# Reshaping a minibinder against a winged helix-turn-helix regulator

Let's begin with a methionine. It sits on a helix of our target, a winged helix-turn-helix transcriptional regulator from the Bacteroidota/Chlorobiota group, where it belongs to a greasy patch flanked by acidic side chains.

Here is the target, possibly one domain of the full protein: MPVTKKQPIKKEECTQYMLPLRDALNVLSGKWKIIILLALSMKDYRFKELQGEIDGIAAKMLSKELKELEENELIKRTVYDTMPIAIVYSITPYGKSLENVIEELRKWGLKHRKRIIKPVGGVIF

And here is our starting minibinder, 87 residues long: SDVYEELAKSIREVAKEDGIEIDEETLRRMVGLKIVLLWDGAKKLGRRKMKELAKTKEGREALRAEYEYMTEEQRKYFDEVEKEVLQ

Predicted starting complex, target first:
């Protein structure tokens, strides 16, 4: 990075730098989105199948979360022209790319746990 | 048919597409982590996948690599399944 002598970063430049982080945190926040993505990484699901696998999710909430995930291109909704019509949800390659982000969070979490939080290994230290 | 290899293949495909190199120890931990996290939000699915994964040595190693981060309930189930498989 070039060294600047007296130019503070403008508020607008700082905001633009932080917006990608806010977008990522919004995708990762909440109770349901990561669990939905993990389940869909195992196989494709129809709506009721997926609802049955995820502990305690109401149908209205699942519908909302799936719509948001689809709008962000993390999952794909496919309609099969069968009798009756079949609607299947699948994770996209883009949705799978979050696995690398989760691994980096795990690495940091390990450091944090060793620094601040006691190990969970069943032995109190 | 090997659950470890299926999950590992999927992770490798994503890493290759992103231009990321993953060593085998990291890959093993990612497979194990996936199951541990899945159980936290989808217990029936997580238990089922843990049992399936534990059928092979590679799968048991993946789960063991994340053992210290499992809850007590997860550890108890893994220990029971591992004991059953190794008899």
């Amino acid at each position: 990075m070039p060294v600047t002598k007296k130019q503070p970063i403008k508020k607008e430049e700082c905001t633009q730098y932080m917006l990608p982080l806010r977008d990522a945190l919004n995708v990762l926040s909440g109770k349901w989105k990561i669990i939905i993505l993990l389940a869909l990484s195992m196989k494709d699901y129809r709506f009721k199948e997926l609802q049955g696998e995820i502990d305690g999710i109401a149908a209205k909430m699942l519908s909302k979360e799936l719509k948001e995930l689809e709008e962000n291109e993390l999952i794909k909704r496919t309609v099969y022209d069968t009798m009756p019509i079949a609607i299947v949800y699948s994770i996209t390659p883009y949705g799978k790319s979050l696995e690398n982000v989760i691994e980096e969070l795990r690495k940091w979490g390990l450091k944090h746990r060793k620094r601040i939080i006691k190990p969970v290994g069943g032995v109190i230290f | 048919s090997d659950v470890y290899e299926e999950l590992a293949k999927s992770i490798r495909e994503v890493a290759k597409e992103d231009g990321i190199e993953i060593d085998e120890e990291t890959l093993r931990r990612m497979v194990g982590l996936k199951i541990v996290l899945l159980w936290d939000g989808a217990k029936k699915l997580g238990r089922r996948k843990m049992k399936e994964l534990a059928k092979t040595k590679e799968g048991r190693e993946a789960l063991r690599a994340e053992y210290e981060y499992m809850t007590e309930e997860q550890r108890k189930y893994f220990d029971e399944v591992e004991k059953e498989v190794l008899q």

All the structures and binding effects we discuss are computed, and none is measured.

That methionine is target Met42, and the binder's second helix lies across it. The binder's first helix reaches target Lys96, Ser97 and Asn100, while its third meets target Glu53 and Asp55. A script picks the replacements, and each candidate is built on and compared with the best design so far, which I'll call the reference.

## V3L

Computed for V3L: tighter binding to the target. Binder position 3 lies early in the first helix, and neither valine nor leucine keeps a steady hold on the target here, so the contacts don't explain the gain. Leucine's greater liking for helices may play a part. Leu3 goes into the reference.

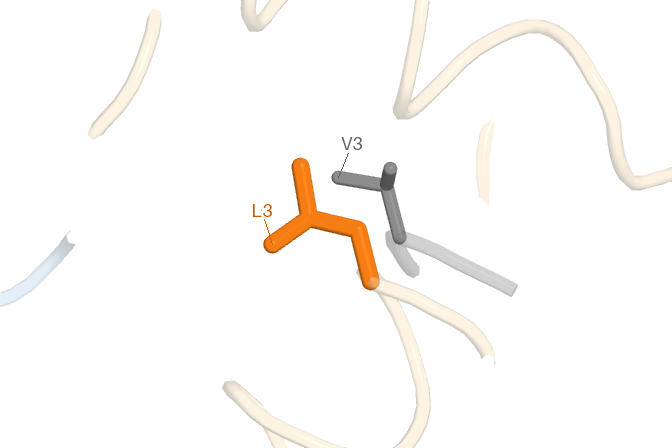
V3L, with the old side chain gray and the new one orange; target residues, blue in close-ups, are too distant to appear here. Here and below, any dashes link polar atoms that lie close in one sampled model; the text counts only contacts that most of the models share.

## I35W+L37R

Versus the reference, I35W+L37R is predicted to be the far weaker binder. Both positions are on the binder's second helix, where Ile35 rests against target Met42 and Leu37 grazes target Ile35, Leu38 and Ile102. The candidate has no reliable placement on the target. A bulky ring or a charge among greasy neighbours could each be responsible, and we keep neither.

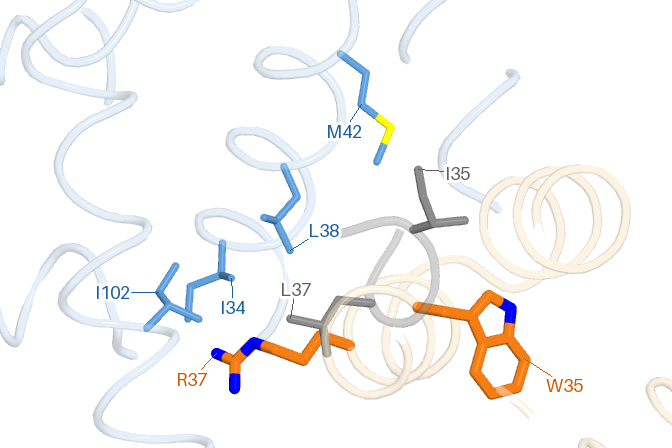
I35W+L37R, with target Ile34, Leu38, Met42 and Ile102.

## A42G+K43L+E66S

Honestly, A42G+K43L+E66S looks like a large step backward in predicted binding. In the reference, binder loop residue Ala42 brushes target Ile35 and the stretch from Glu53 to Asp55. Binder Lys43, opening the third helix, makes a backbone hydrogen bond to target Asp55, and binder Glu66, on the fourth, just reaches target Arg106.

The new binding arrangement is uncertain. Glycine may loosen the turn that presents that hydrogen bond, but we can't assign blame, and the reference stands.

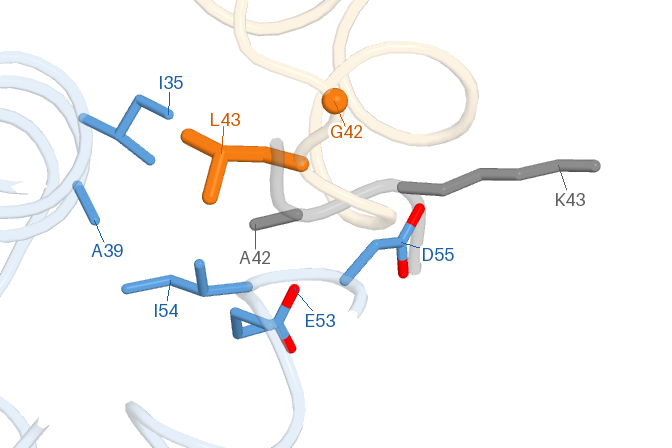
A42G and K43L, with target Ile35, Ala39, Glu53, Ile54 and Asp55.

## L37E

Computed for L37E: much weaker binding to the target. This time binder Leu37 changes alone, and its light hydrophobic contacts give way to a complex that can't be modelled with confidence. Taking a carboxylate out of water is costly, so I infer that this position dislikes charge, which also fits the arginine candidate. Even a light contact can mark a sensitive spot. Leucine stays.

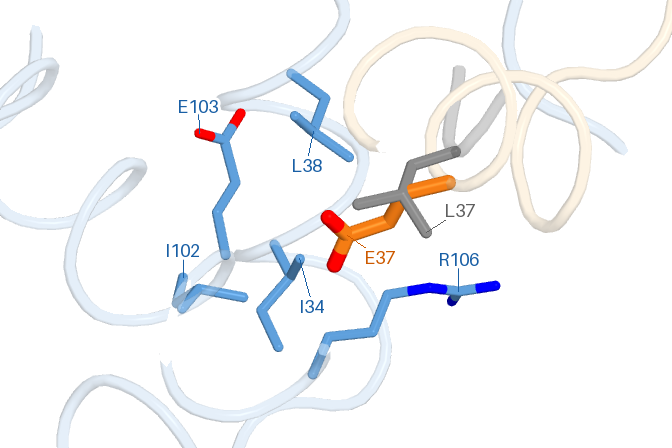
L37E, with target Ile34, Leu38, Ile102, Glu103 and Arg106.

## M30F

Versus the reference, the modelled M30F variant is probably the weaker binder. Binder Met30, on the second helix, lies against target Glu99 and Glu103. Phenylalanine keeps those neighbours and adds target Ile102, yet the extra contact doesn't pay. Perhaps a rigid ring suits this polar edge less well than a flexible chain. We keep methionine.

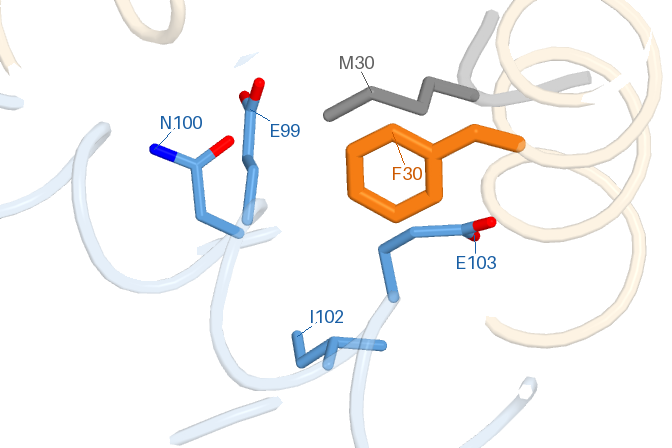
M30F, with target Glu99, Asn100, Ile102 and Glu103.

## L38A+A42Q

Frankly, the prediction for L38A+A42Q looks like a major setback. Binder Leu38, on the second helix, nestles against the target's own Leu38, Ala39 and Met42, while binder Ala42 sits close to the target's Asp55 loop. No convincing bound arrangement emerges afterwards. Alanine may leave a hollow in the greasy patch, or glutamine may crowd the turn. Both are dropped.

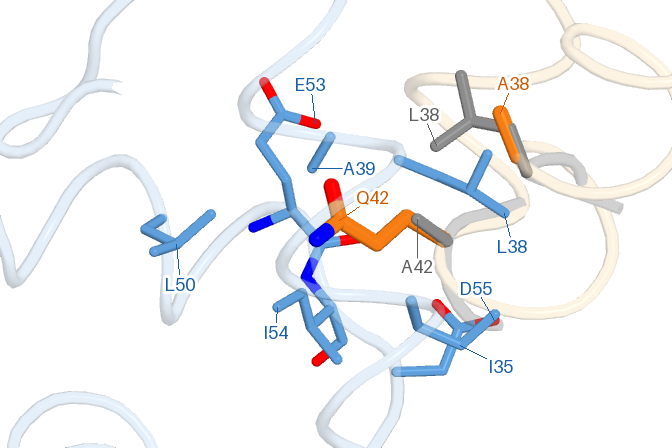
L38A+A42Q laid onto the earlier design's pose, with target residues including Ile35, Leu38, Ala39 and Asp55.

## T26Q

Computed for T26Q: stronger binding to the target. Binder Thr26, on the second helix, only skims target Glu103, whereas glutamine forms a hydrogen bond with it. The likely advantage is reach, since the longer side chain can bring its amide to the carboxylate. Gln26 joins the reference.

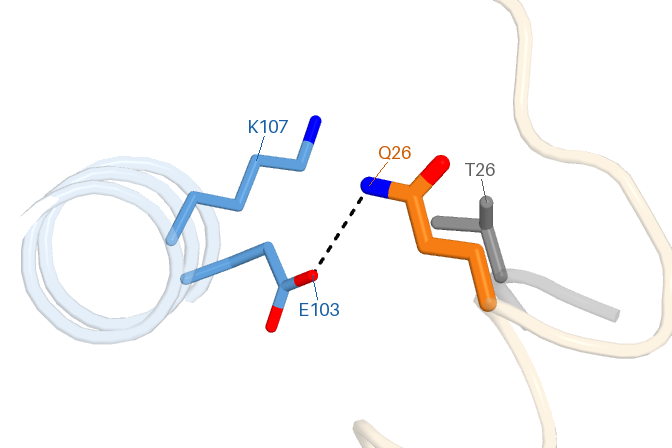
T26Q, with target Glu103 and Lys107.

## D18Y+I20S+L45K

Against the reference, D18Y+I20S+L45K is expected to bind far more weakly. Binder Asp18, on the first helix, hydrogen-bonds to target Asn100, and binder Ile20, in the following loop, leans on the same residue. On the third helix, binder Leu45 meets target Ala39 and Glu53.

The candidate finds no dependable position. Separate parts of the interface lose a hydrophobic side chain at once, which may be the trouble, though no replacement is tested alone. The reference is unchanged.

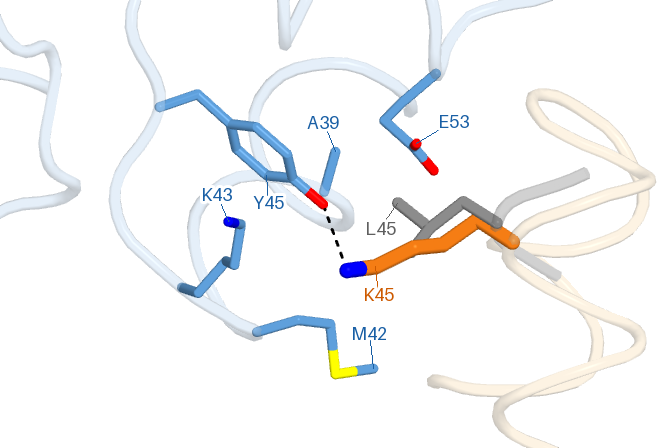
L45K, with target Ala39, Met42, Lys43, Tyr45 and Glu53.

## R29D+L33F

Honestly, R29D+L33F looks like an improvement in predicted binding. Both positions face target Arg106 from the binder's second helix. Binder Arg29 presses its positive charge close to that arginine, while aspartate makes only glancing contact and presumably removes the repulsion. Binder Phe33 lies against target Arg106 as leucine does, but an aromatic face can attract a guanidinium group. This candidate can't divide the credit, and both replacements go forward.

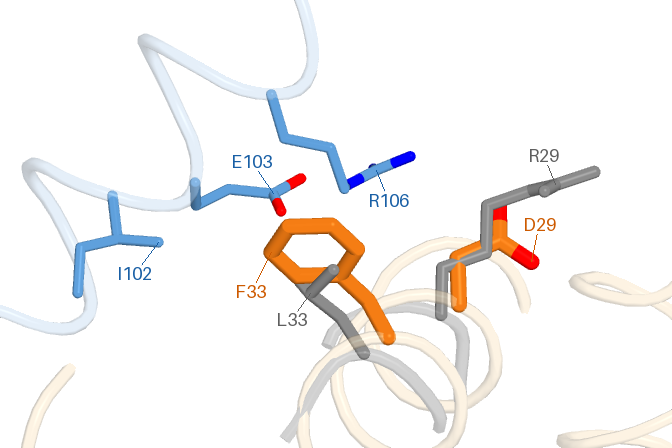
R29D+L33F, with target Ile102, Glu103 and Arg106.

## K49E+T71M

Computed for K49E+T71M: a steep loss of binding. Binder Lys49, on the third helix, touches target Met42, and binder Thr71, in a loop, has no lasting target contact. The new complex is too uncertain to read. Glutamate might be repelled by nearby target Asp55, although an indirect effect of the methionine remains possible. We take neither.

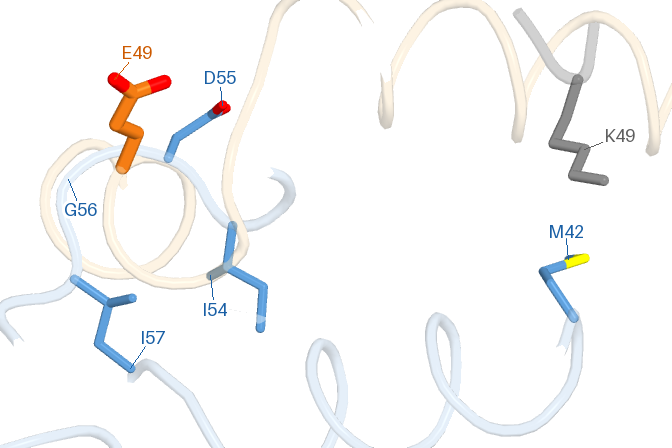
K49E laid onto the earlier design's pose, with target Met42, Ile54, Asp55, Gly56 and Ile57.

## V14T+D18E+K49A

Versus the reference, V14T+D18E+K49A is predicted to be the stronger binder. On the binder's first helix, Thr14 keeps valine's contact with target Lys96 but not with Ser97. Binder Glu18 now rests on target Ser97, giving up aspartate's hydrogen bond to target Asn100.

Around target Met42, the binder's contacts shift: Ala49 scarcely reaches it, Lys34 no longer lies against it, and Leu3 comes into contact. Trading lysines for leucine there may suit a hydrophobic side chain, but the gain belongs to the whole set. All three enter the reference.

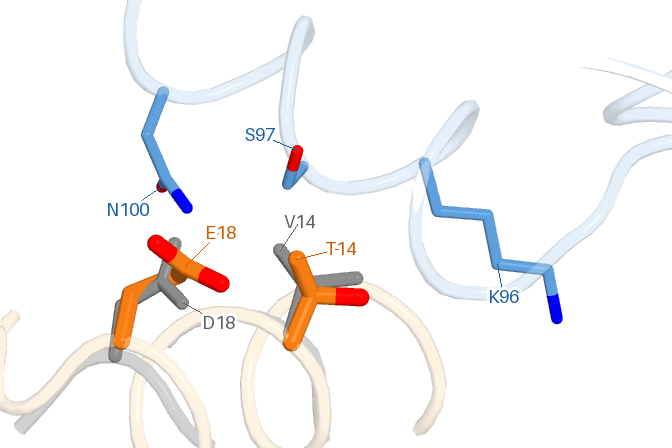
V14T and D18E, with target Lys96, Ser97 and Asn100.

## L38F

To be frank, L38F looks like a big step backward in computed binding. Binder Phe38 meets the same target residues as leucine, namely Leu38, Ala39 and Met42. Farther along the helix, however, binder Gln26 loses its hydrogen bond to target Glu103. My inference is that the larger ring shifts the helix. Together with the earlier alanine candidate, this suggests a leucine-sized space, and leucine remains.

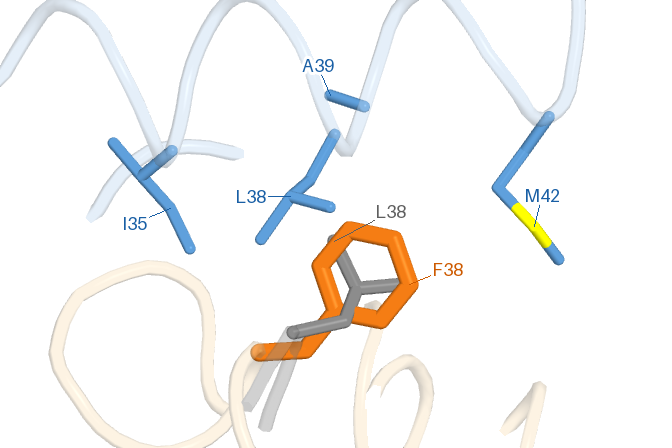
L38F, with target Ile35, Leu38, Ala39 and Met42.

## E18N

Computed for E18N: essentially unaltered binding to the target. Binder Glu18 lies against target Ser97, while asparagine lightly brushes target Ser97 and Asn100. This polar edge apparently doesn't require a negative charge. With nothing gained, the reference keeps glutamate.

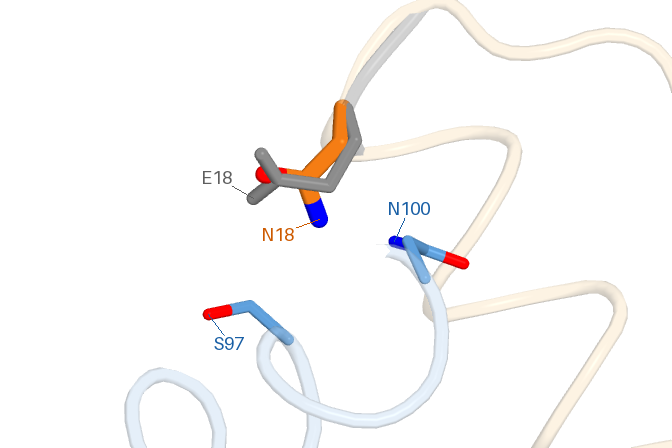
E18N, with target Ser97 and Asn100.

## L45F

Next to the reference, the modelled L45F variant is probably the weaker binder. Binder Phe45 keeps leucine's contacts with target Ala39 and Glu53 and adds target Met42 and Tyr45. Binder Lys34 also returns to target Met42. But binder Lys44 loses its hydrogen bond to the backbone of target Gly52, so the ring may be nudging the third helix out of place. We stay with leucine.

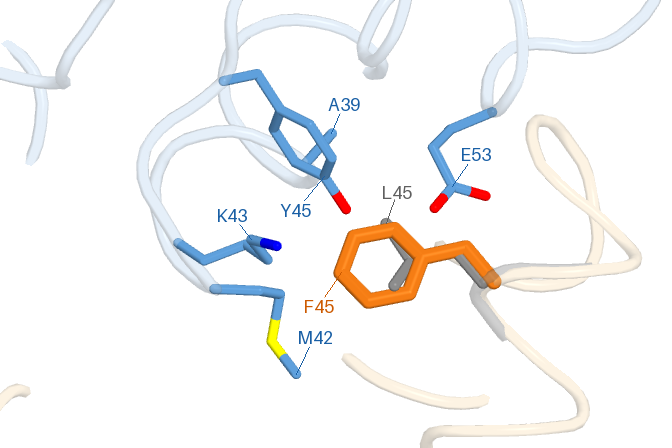
L45F, with target Ala39, Met42, Lys43, Tyr45 and Glu53.

## F33L

Honestly, F33L looks like a step backward in the prediction. Either side chain lies against target Arg106, so the contact partner is the same. Because binder Asp29 stays put, this reversal isolates position 33 and shows that phenylalanine contributes in its own right, plausibly through a cation–π interaction. Phe33 is retained.

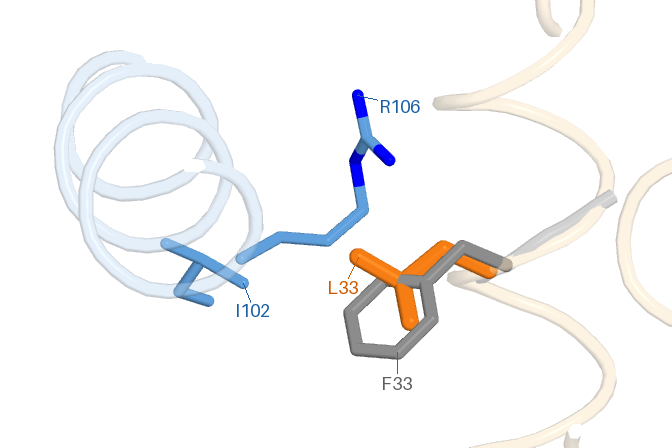
F33L, with target Ile102 and Arg106.

## M30R+L45M

Computed for M30R+L45M: about the same binding to the target. Binder Arg30 keeps methionine's contact with target Glu103 and adds hydrogen bonds to target Asn100 and the backbone of target Glu99. Binder Met45 holds on to target Ala39 and Glu53 and also reaches target Met42 and Tyr45.

Elsewhere, binder Leu3 leaves target Met42, binder Gln26 loses its bond to target Glu103, and binder Leu38 parts from target Ala39. Gains and losses seem to cancel, and the reference stands.

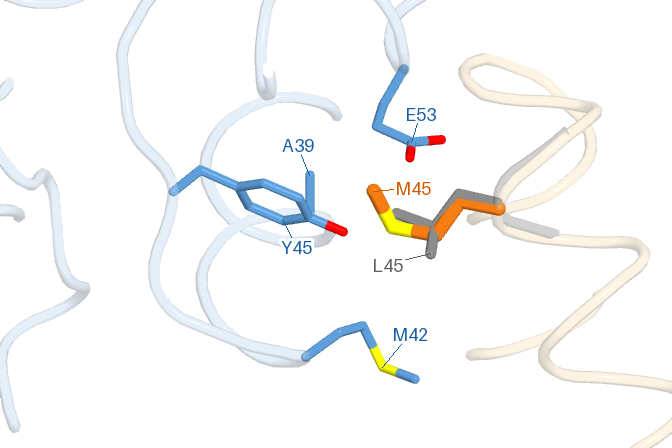
L45M, with target Ala39, Met42, Tyr45 and Glu53.

## V3L+V14T+D18E+T26Q+R29D+L33F+K49A

Our best design overall carries these seven replacements. It is predicted to bind far better than the starting design, and its interface is modelled with confidence.

Here is its sequence: SDLYEELAKSIRETAKEEGIEIDEEQLRDMVGFKIVLLWDGAKKLGRRAMKELAKTKEGREALRAEYEYMTEEQRKYFDEVEKEVLQ

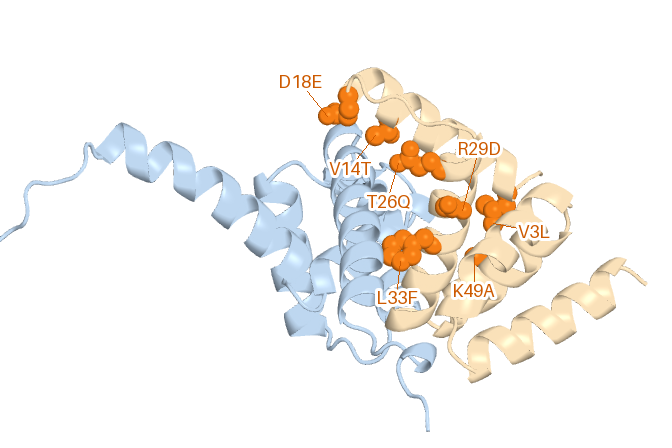
The whole final complex, with the target pale blue, the binder pale orange and side chains that differ from the start as orange spheres.

So what does this target want? At the greasy patch of target Leu38, Ala39 and Met42, the predictions favor medium-sized aliphatic side chains: binder Ile35, Leu37, Leu38 and Leu45, joined by Leu3 and Leu7. Facing target Arg106, they favor an aromatic ring at binder position 33, and possibly no positive charge at 29. At binder position 26, they favor a hydrogen-bond donor long enough to reach target Glu103. Binder position 30 seems to suit a flexible chain, and position 18 accepts different polar ones.

The favored design also keeps its polar anchors. Binder Lys34 pairs with target Glu99 and Ser41, and binder Arg48 with target Glu53. Binder Gly41 and Lys43 make backbone hydrogen bonds with target Asp55, and binder Lys44 bonds to the backbone of target Gly52.

The predictions argue against charge at binder position 37 and against phenylalanine at 30, 38 or 45. More tentatively, since these changes come in combinations, they discourage shrinking binder Leu38, altering the binder's turn around Ala42, or placing lysine at 45 or glutamate at 49. Throughout, they favor a good fit over simply touching more of the target.